# Designing a two-helix minibinder against a LuxR-type regulator from Bacteroides

## The site and its chemical problem

The target was a LuxR C-terminal-related transcriptional regulator from Bacteroides, a family whose namesake domain binds DNA through a helix-turn-helix.

Target sequence: MEIAVITPDTLSAIGLKKLLSEISPNFVIRTFADYGSLVDDTPDMYTWYFISSQTYVLYNSFFLPRKEKTVILMHGISFNTVSAGNHILNIFLPEKRMKAELTKFFSDSIPMSIPEEEQELSAREIEVLVLVTKGFINKEIADKLNISLTTVITHRKNITEKLGIKSVSGLTMYAVMNGYVEADRI

The site posed a mixed problem. Its floor was greasy and rich in sulfur, with Val57, Ile72, Met74, Met173 and Met177, while its rim was polar, with Ser53, Gln54, His75, Ser169 and the acidic Asp184. A binder had to fill the floor without leaving the rim's polar groups unmatched.

The starting minibinder had 63 residues. Helix 1 ran along Asp184, Ile186 and Ser169, and helix 2 crossed the methionines towards Gln54.

Starting binder sequence: NKLERVARKLERLKQKALNEGYDDASRFYIVFLADAIPEFRIQIAEDRRRRGRGRGGRRRRRR

Computed backbone of the complex, before any changes:
């Protein structure tokens, strides 16, 4: 099993490689300081990717199709990972807990794959979402998409109900993490 | 450059999120932003050291 670790944090990369090797001697773990180093090698060959949050923000076009086999390394506790739908590893856990969490990712039964249809936006809802994150008001959105104001309001209601996110900042981050808006364009 | 633009946008977005308050659904994104921003800052500082030799005239900036 080929595993890539992509992080500029040298100590985290060394520590993670050691922990993964202790879980299975059959794991082949390669570490990369950044995404460019991964691409210069064989970027598509890995069964699992363990990546920094910065790497995800910059290069989610590569990792979104690989979401079920990508783990984001984070320096804190996240209680709301279900709403994001991403695999998360908290690297501040004690070693015993961290090994237990790592072992779950390689379990054969229950990846985090929650029903996709319950959280999918329609193509029109995505268009509305993008314009909301750019700061347009409902009337402007209606004009830009050539739809009625009432239809825009209905789409925004549906977006809020599907995502459970009410704030524009939360919607903006959702759009960035799902590749609908580039991080340097928000 | 792109790294600096992204970092500034994420910092502004984090501050906006903190000012708005948050629900449970957006709490993950606030934590994610807090996690990612320091790596951007480190990388930007390192890039400046490699390109800038010594202390160019970037120490004092006017509004």
């Amino acid at each position: 099993m080929e595993i890539a670790v992509i992080t500029p944090d040298t100590l985290s990369a060394i520590g993670l490689k050691k922990l993964l090797s202790e879980i299975s001697p059959n794991f082949v773990i390669r570490t990369f300081a950044d995404y460019g180093s991964l691409v210069d090698d064989t970027p598509d060959m890995y069964t699992w990717y363990f990546i920094s949050s910065q790497t995800y923000v910059l290069y989610n076009s590569f990792f979104l199709p690989r979401k079920e086999k990508t783990v984001i390394l984070m320096h804190g506790i996240s209680f709301n990972t279900v709403s994001a739908g991403n695999h998360i590893l908290n690297i501040f856990l004690p070693e015993k807990r961290m090994k237990a969490e790592l072992t779950k990712f390689f379990s054969d039964s229950i990846p985090m794959s929650i029903p996709e249809e319950e959280q999918e936006l329609s193509a029109r809802e995505i268009e509305v979402l993008v314009l909301v994150t750019k700061g347009f008001i409902n009337k402007e959105i209606a004009d830009k998409l050539n739809i009625s104001l009432t239809t825009v309001i209905t789409h925004r209601k549906n977006i809020t109900e599907k995502l459970g996110i009410k704030s524009v900042s939360g919607l903006t981050m959702y759009a960035v993490m799902n590749g609908y808006v580039e991080a340097d364009r928000i | 450059n792109k790294l600096e633009r992204v970092a500034r946008k994420l910092e502004r977005l984090k501050q906006k999120a903190l000012n708005e308050g948050y629900d449970d659904a957006s709490r993950f994104y606030i934590v994610f932003l807090a996690d990612a921003i320091p790596e951007f800052r480190i990388q930007i500082a390192e890039d400046r050291r490699r390109r800038g030799r010594g202390r160019g005239g970037r120490r004092r900036r006017r509004r």

All structures and binding effects described here came from computation, not from laboratory measurement, and whether any of these designs really binds is unknown. Each step was compared with the reference, the best design so far.

## Helix 2, from the floor to Gln54

Step 1 paired two substitutions on helix 2. Per the model, Phe32Val with Ala25Gln probably lowered affinity for the target, by a plain margin. The reference's Phe32 had touched Ser53, Val57, Ile72, Met74, Met173 and Met177; Val32 kept only Met177. Gln25 held Ile165 but lost Gly164. Valine is smaller and not aromatic, so it probably filled the floor less well, though the pairing leaves each share open. The reference stayed as it was.

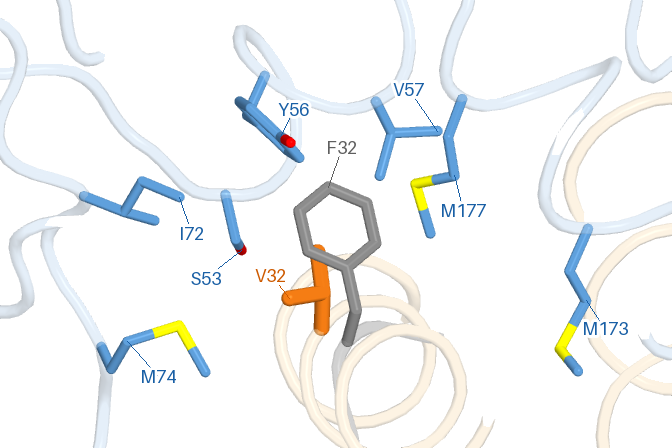
Close-up of Phe32Val with the old side chain gray, the new one orange and target residues blue, including Val57, Met74, Met173 and Met177. Throughout, dashed lines are the polar contacts of just the one model drawn; the description keeps to bonds found in a majority of the models.

Step 2 joined Gln43Thr, near the end of helix 2, to Arg63Asp in the tail. The variant behaved as a plainly improved binder in the prediction. Thr43 kept the hydrogen bond to the target's Gln54 that Gln43 had made, and residue 63 had no steady target contact before or after. The contacts at these two positions therefore don't explain the gain, and neither substitution can claim it. Both were carried into the new reference.

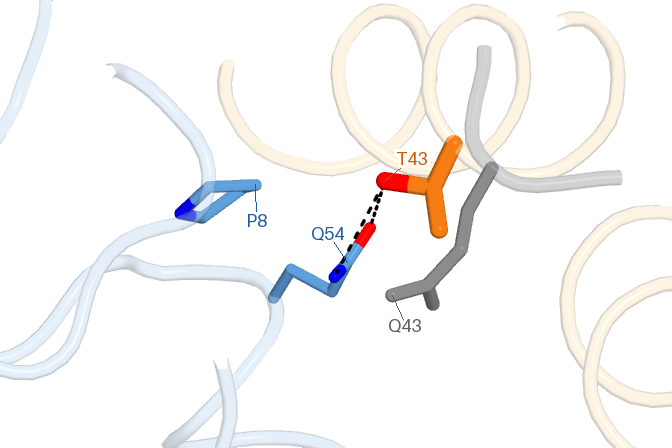
Close-up of Gln43Thr, with the target's Pro8 and Gln54.

Step 3 combined Ser26Asn and Glu39Ala, both on helix 2. As a variant of the reference, it was predicted to be an equally effective binder of the target. Glu39's side chain had hydrogen-bonded to Ser52 and to the backbone of Gln54. Ala39 lost those bonds, though its own backbone now bonded to Gln54. Meanwhile Asn26 gained hydrogen bonds to Ser167 and Ser169, where Ser26 had made only slight contact. The polar gain may have offset the polar loss. The reference was kept.

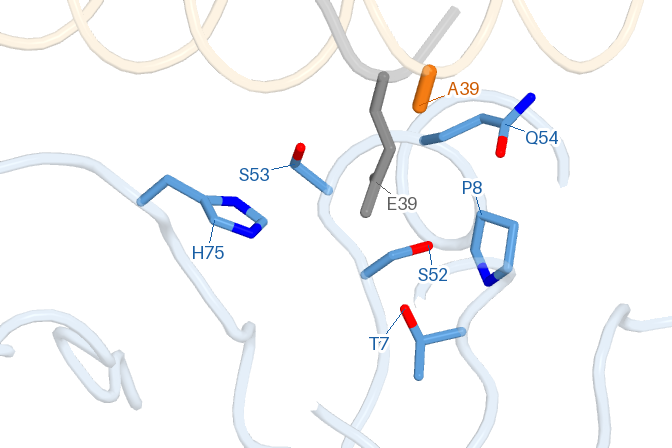
Close-up of Glu39Ala, with target residues including Ser52, Ser53 and Gln54.

Step 4 was a single substitution, Leu33Glu, in the middle of helix 2. Of the two, the reference and the variant, the better predicted binder was the reference, by a wide margin. Leu33 had rested against Met173; with Glu33 the model no longer settled on a reliable placement, so no new contacts can be read. A likely reason is that a charged side chain was a poor match for greasy Met173. The reference was unchanged.

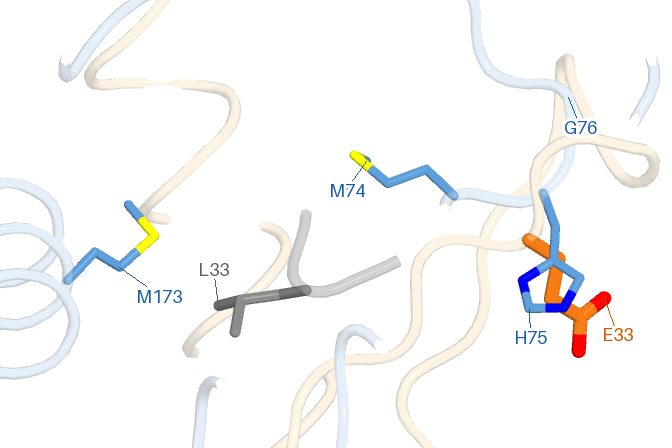
Close-up of Leu33Glu, laid onto the earlier design's pose, with the target's Met74, His75, Gly76 and Met173.

Step 5 put Glu20Asn on helix 1 together with Glu39Met on helix 2. The pair likely made the binder neither tighter nor looser than the reference. Glu20 had only grazed Ser169, and Asn20 made no steady contact. Met39 gave up Glu39's hydrogen bonds to Ser52 and the Gln54 backbone but lay against Pro8, Ser52 and Gln54. Its larger nonpolar surface may have made up for the lost polar contacts. The reference was retained.

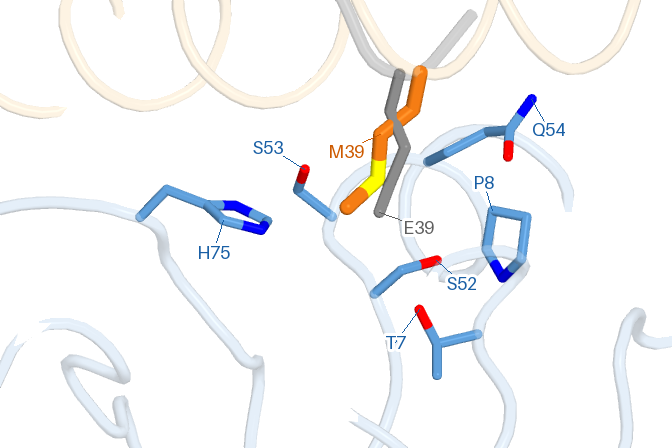
Close-up of Glu39Met, with target residues including Pro8, Ser52 and Gln54.

Step 6 tested Phe40Trp, towards the end of helix 2. For this variant, predicted binding to the target deteriorated badly. Phe40 had sat against Gln54, Val57 and Leu58, with its backbone hydrogen-bonded to Gln54. With Trp40 the model gave no trustworthy placement. Tryptophan is bulkier than phenylalanine, and the space beside Leu58 may not have admitted it. The reference stood.

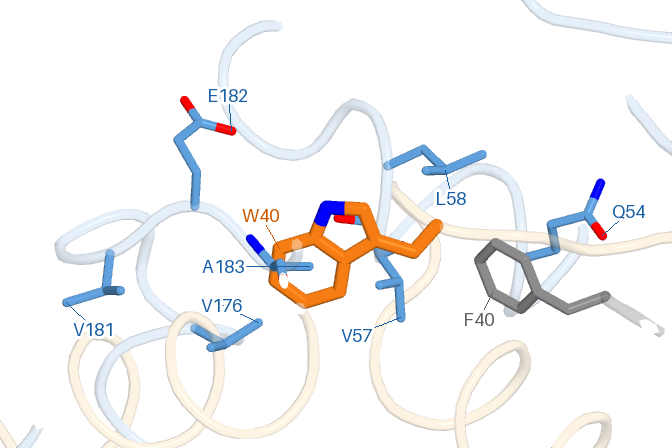
Close-up of Phe40Trp, laid onto the earlier design's pose, with target residues including Gln54, Val57 and Leu58.

## The loop and the inner face of helix 1

Step 7 changed the loop and the start of helix 2 with Asp23Gln and Ala25Thr. Per the model, the pair probably lowered affinity for the target, and by a large amount. Asp23 had touched Ile165 and hydrogen-bonded to the backbone of Lys166; Gln23 kept no steady contact. Thr25 gained a hydrogen bond to the backbone of Gly164, where Ala25 had only packed. Losing the negative charge at 23 may have mattered more than that gain, but the two were not tested apart. The reference did not change.

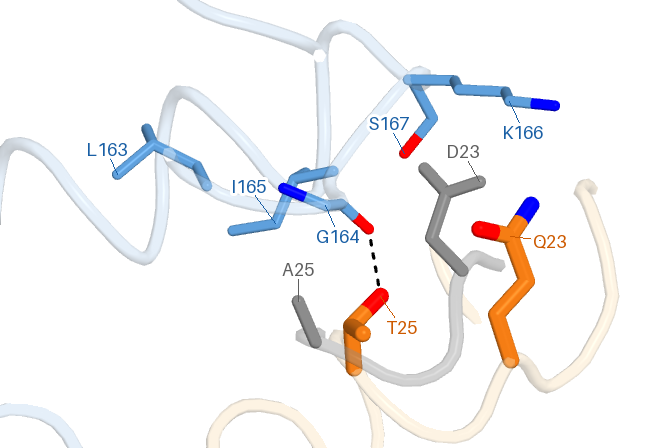
Close-up of Ala25Thr and Asp23Gln, with target residues including Gly164, Ile165 and Lys166.

Step 8 brought together Lys16Arg on helix 1 and Phe40Leu on helix 2. The variant behaved as a plainly improved binder, as predicted. Arg16 stayed against Ser169, as Lys16 had. Leu40 kept Leu58 but lost Gln54 and Val57, and Glu39 lost its hydrogen bonds to Ser52 and the Gln54 backbone. With fewer contacts listed, the interface doesn't account for the improvement, and the credit cannot be divided. Both substitutions joined the reference.

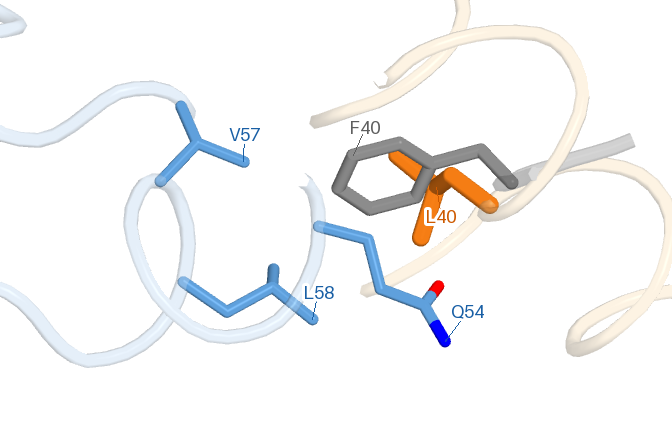
Close-up of Phe40Leu, with the target's Gln54, Val57 and Leu58.

Step 9 made one substitution, Ala17Leu, on helix 1. As a variant of the reference, it was predicted to be a plainly stronger binder of the target. Ala17 had touched Met173; Leu17 lay against Ser169 instead, while Phe32 regained contact with Met173 and Glu20 reached Ser167. Asp23 lost its hydrogen bond to the Lys166 backbone. Leucine's larger nonpolar side chain probably covered more of the surface. Because it was tested alone, the predicted gain belongs to Ala17Leu, which was carried forward.

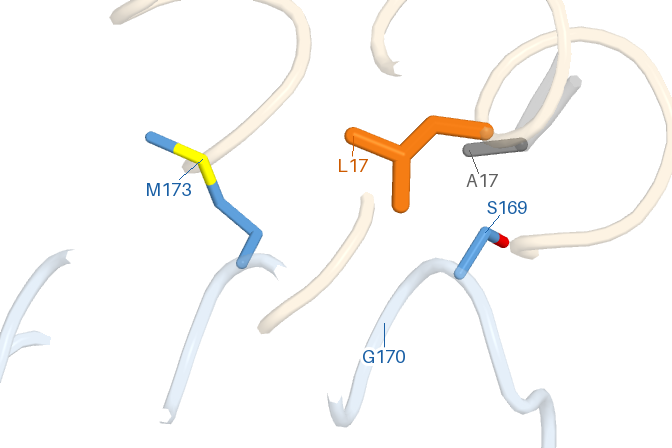
Close-up of Ala17Leu, with the target's Ser169, Gly170 and Met173.

## The polar rim and the helix 1 approach

Step 10 paired Thr43Gln with Arg62Tyr in the tail. Of the two, the reference and the variant, neither was the better predicted binder. Gln43 made the same hydrogen bond to Gln54 as Thr43, and residue 62 lacked a steady target contact in either form. The backbone hydrogen bond from Leu40 to Gln54 disappeared without visible cost. Both side chains at 43 are polar, which probably sufficed for Gln54. The reference was kept.

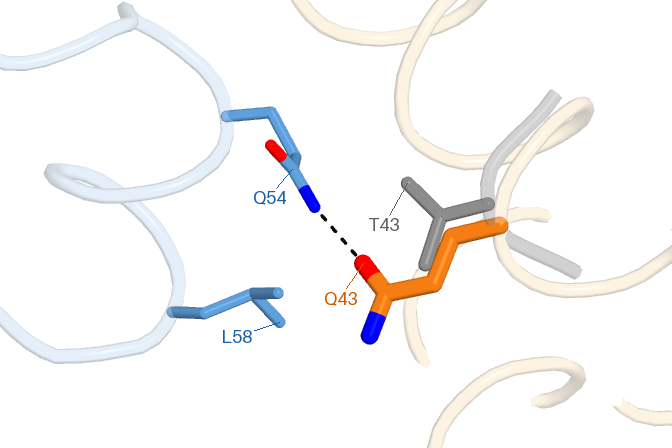
Close-up of Thr43Gln, with the target's Gln54 and Leu58.

Step 11 was Asp35Glu, on helix 2 beside His75. It likely made the binder neither tighter nor looser than the reference. Asp35's side chain had hydrogen-bonded to Ser53, to His75 and to the His75 backbone. Glu35 bonded to the backbones of His75 and Gly76 instead, and still lay against Met74 and His75. The negative charge was preserved, which may be why the longer side chain was tolerated. The reference was unchanged.

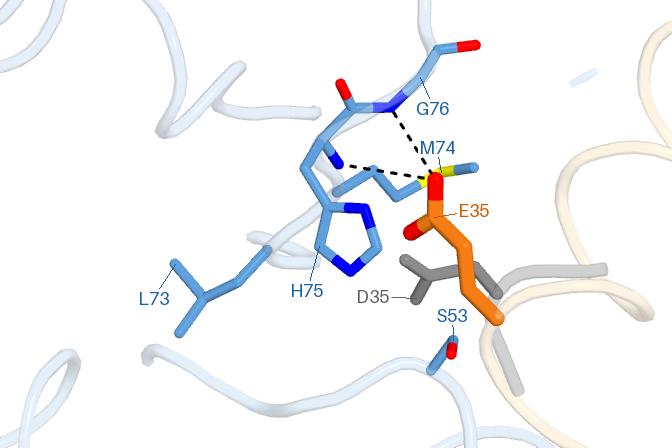
Close-up of Asp35Glu, with target residues including Ser53, His75 and Gly76.

Step 12 combined Leu3Phe, near the start of helix 1, with Asp23Met in the loop. For this variant, predicted binding to the target plainly deteriorated. Phe3 stayed against Leu58, just as Leu3 had. Asp23 had touched Ile165, whereas Met23 found no steady partner. Replacing a charged side chain with a nonpolar one may have suited this loop poorly, but the pairing leaves that unproven. The reference remained in place.

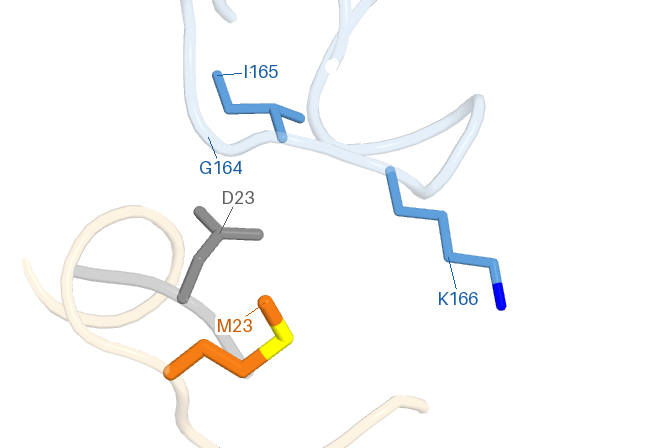
Close-up of Asp23Met, with the target's Gly164, Ile165 and Lys166.

## The aromatic floor and the Asp184 edge

Step 13 tested Tyr29Asn on helix 2. Per the model, it probably lowered affinity for the target by a large amount. Tyr29 had rested against Met173, Tyr174 and Met177; Asn29 kept only Met173. Nearby, Asp23 and Ala25 both lost Ile165. Asparagine is smaller and has no aromatic ring, so it probably left much of this greasy patch uncovered. The reference stayed.

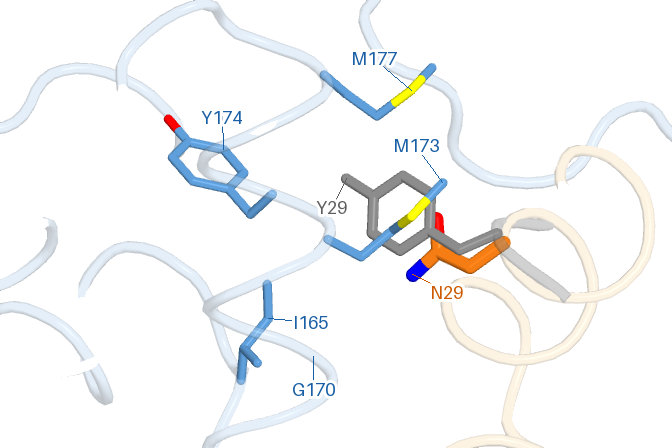
Close-up of Tyr29Asn, with target residues including Met173, Tyr174 and Met177.

Step 14 returned to the floor with Phe32Ile alone. The variant behaved as a compromised binder in the prediction, by a plain margin. Ile32 kept Tyr56, Val57, Ile72 and Met74, but lost the Ser53, Met173 and Met177 contacts of Phe32. Isoleucine is nonpolar too, so the likely shortfall was the size and aromatic character of phenylalanine. The reference was retained.

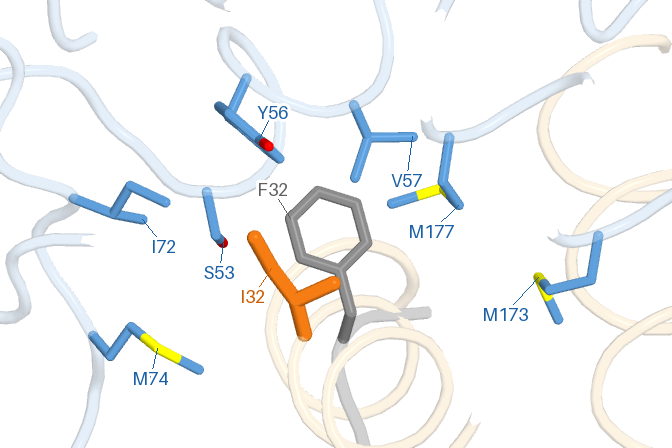
Close-up of Phe32Ile, with target residues including Val57, Met74, Met173 and Met177.

Step 15 joined Lys9Pro and Glu20Arg, both on helix 1. As a variant of the reference, it was predicted to be a far weaker binder of the target. Lys9 had lain against Asp184 and Ile186 and hydrogen-bonded to the Ile186 backbone; Pro9 kept only the Ile186 packing. Glu20 had bonded to Ser169, which Arg20 merely brushed. Losing lysine's positive charge beside Asp184 probably hurt, though Glu20Arg may have contributed. The reference was not replaced.

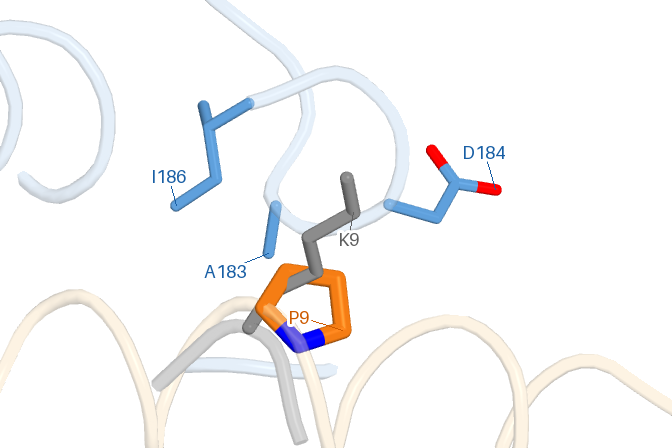
Close-up of Lys9Pro, with the target's Ala183, Asp184 and Ile186.

## The final design

The best predicted design was therefore the one from step 9, carrying Lys16Arg, Ala17Leu, Phe40Leu, Gln43Thr and Arg63Asp. It was predicted to bind far better than the starting design.

Final binder sequence: NKLERVARKLERLKQRLLNEGYDDASRFYIVFLADAIPELRITIAEDRRRRGRGRGGRRRRRD

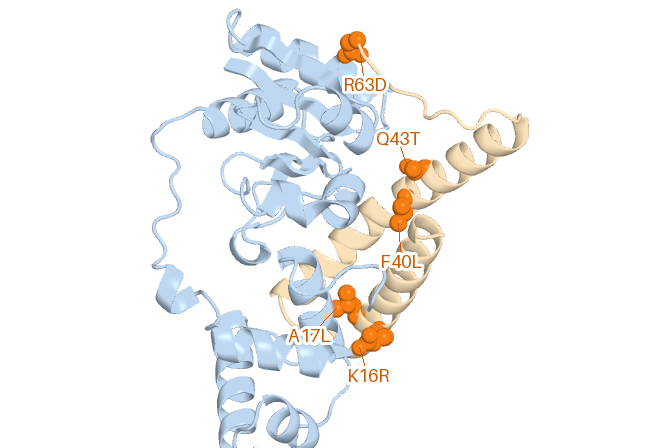
The whole final complex, with the target pale blue, the binder pale orange and the side chains that differ from the start as orange spheres.

## What this target wants from a binder

The predictions favor a large aromatic side chain at 32, over Val57, Met74, Met173 and Met177. Phenylalanine outranked isoleucine alone, and valine in company. Tyrosine at 29 and leucine at 33 carry the neighboring methionine surface; asparagine and glutamate there are best avoided. Leucine at 17 is favored over alanine.

At 40, beside Leu58, tryptophan should be avoided. Leucine is a reasonable choice, though it arrived with Lys16Arg, so its own merit is unsettled.

On the rim, an acidic residue at 35 suits Ser53 and His75, and aspartate and glutamate serve about equally. A polar residue at 43 meets Gln54, with threonine and glutamine both usable. Position 39 looks permissive, since alanine and methionine were tolerated, each alongside another change.

At the edges, lysine at 9 fits Asp184 and Ile186, and proline there is a risk. Aspartate at 23 is the cautious choice, because both variants replacing it were predicted to be weaker, though never with that change alone. Arginine at 20 is likewise suspect but unproven.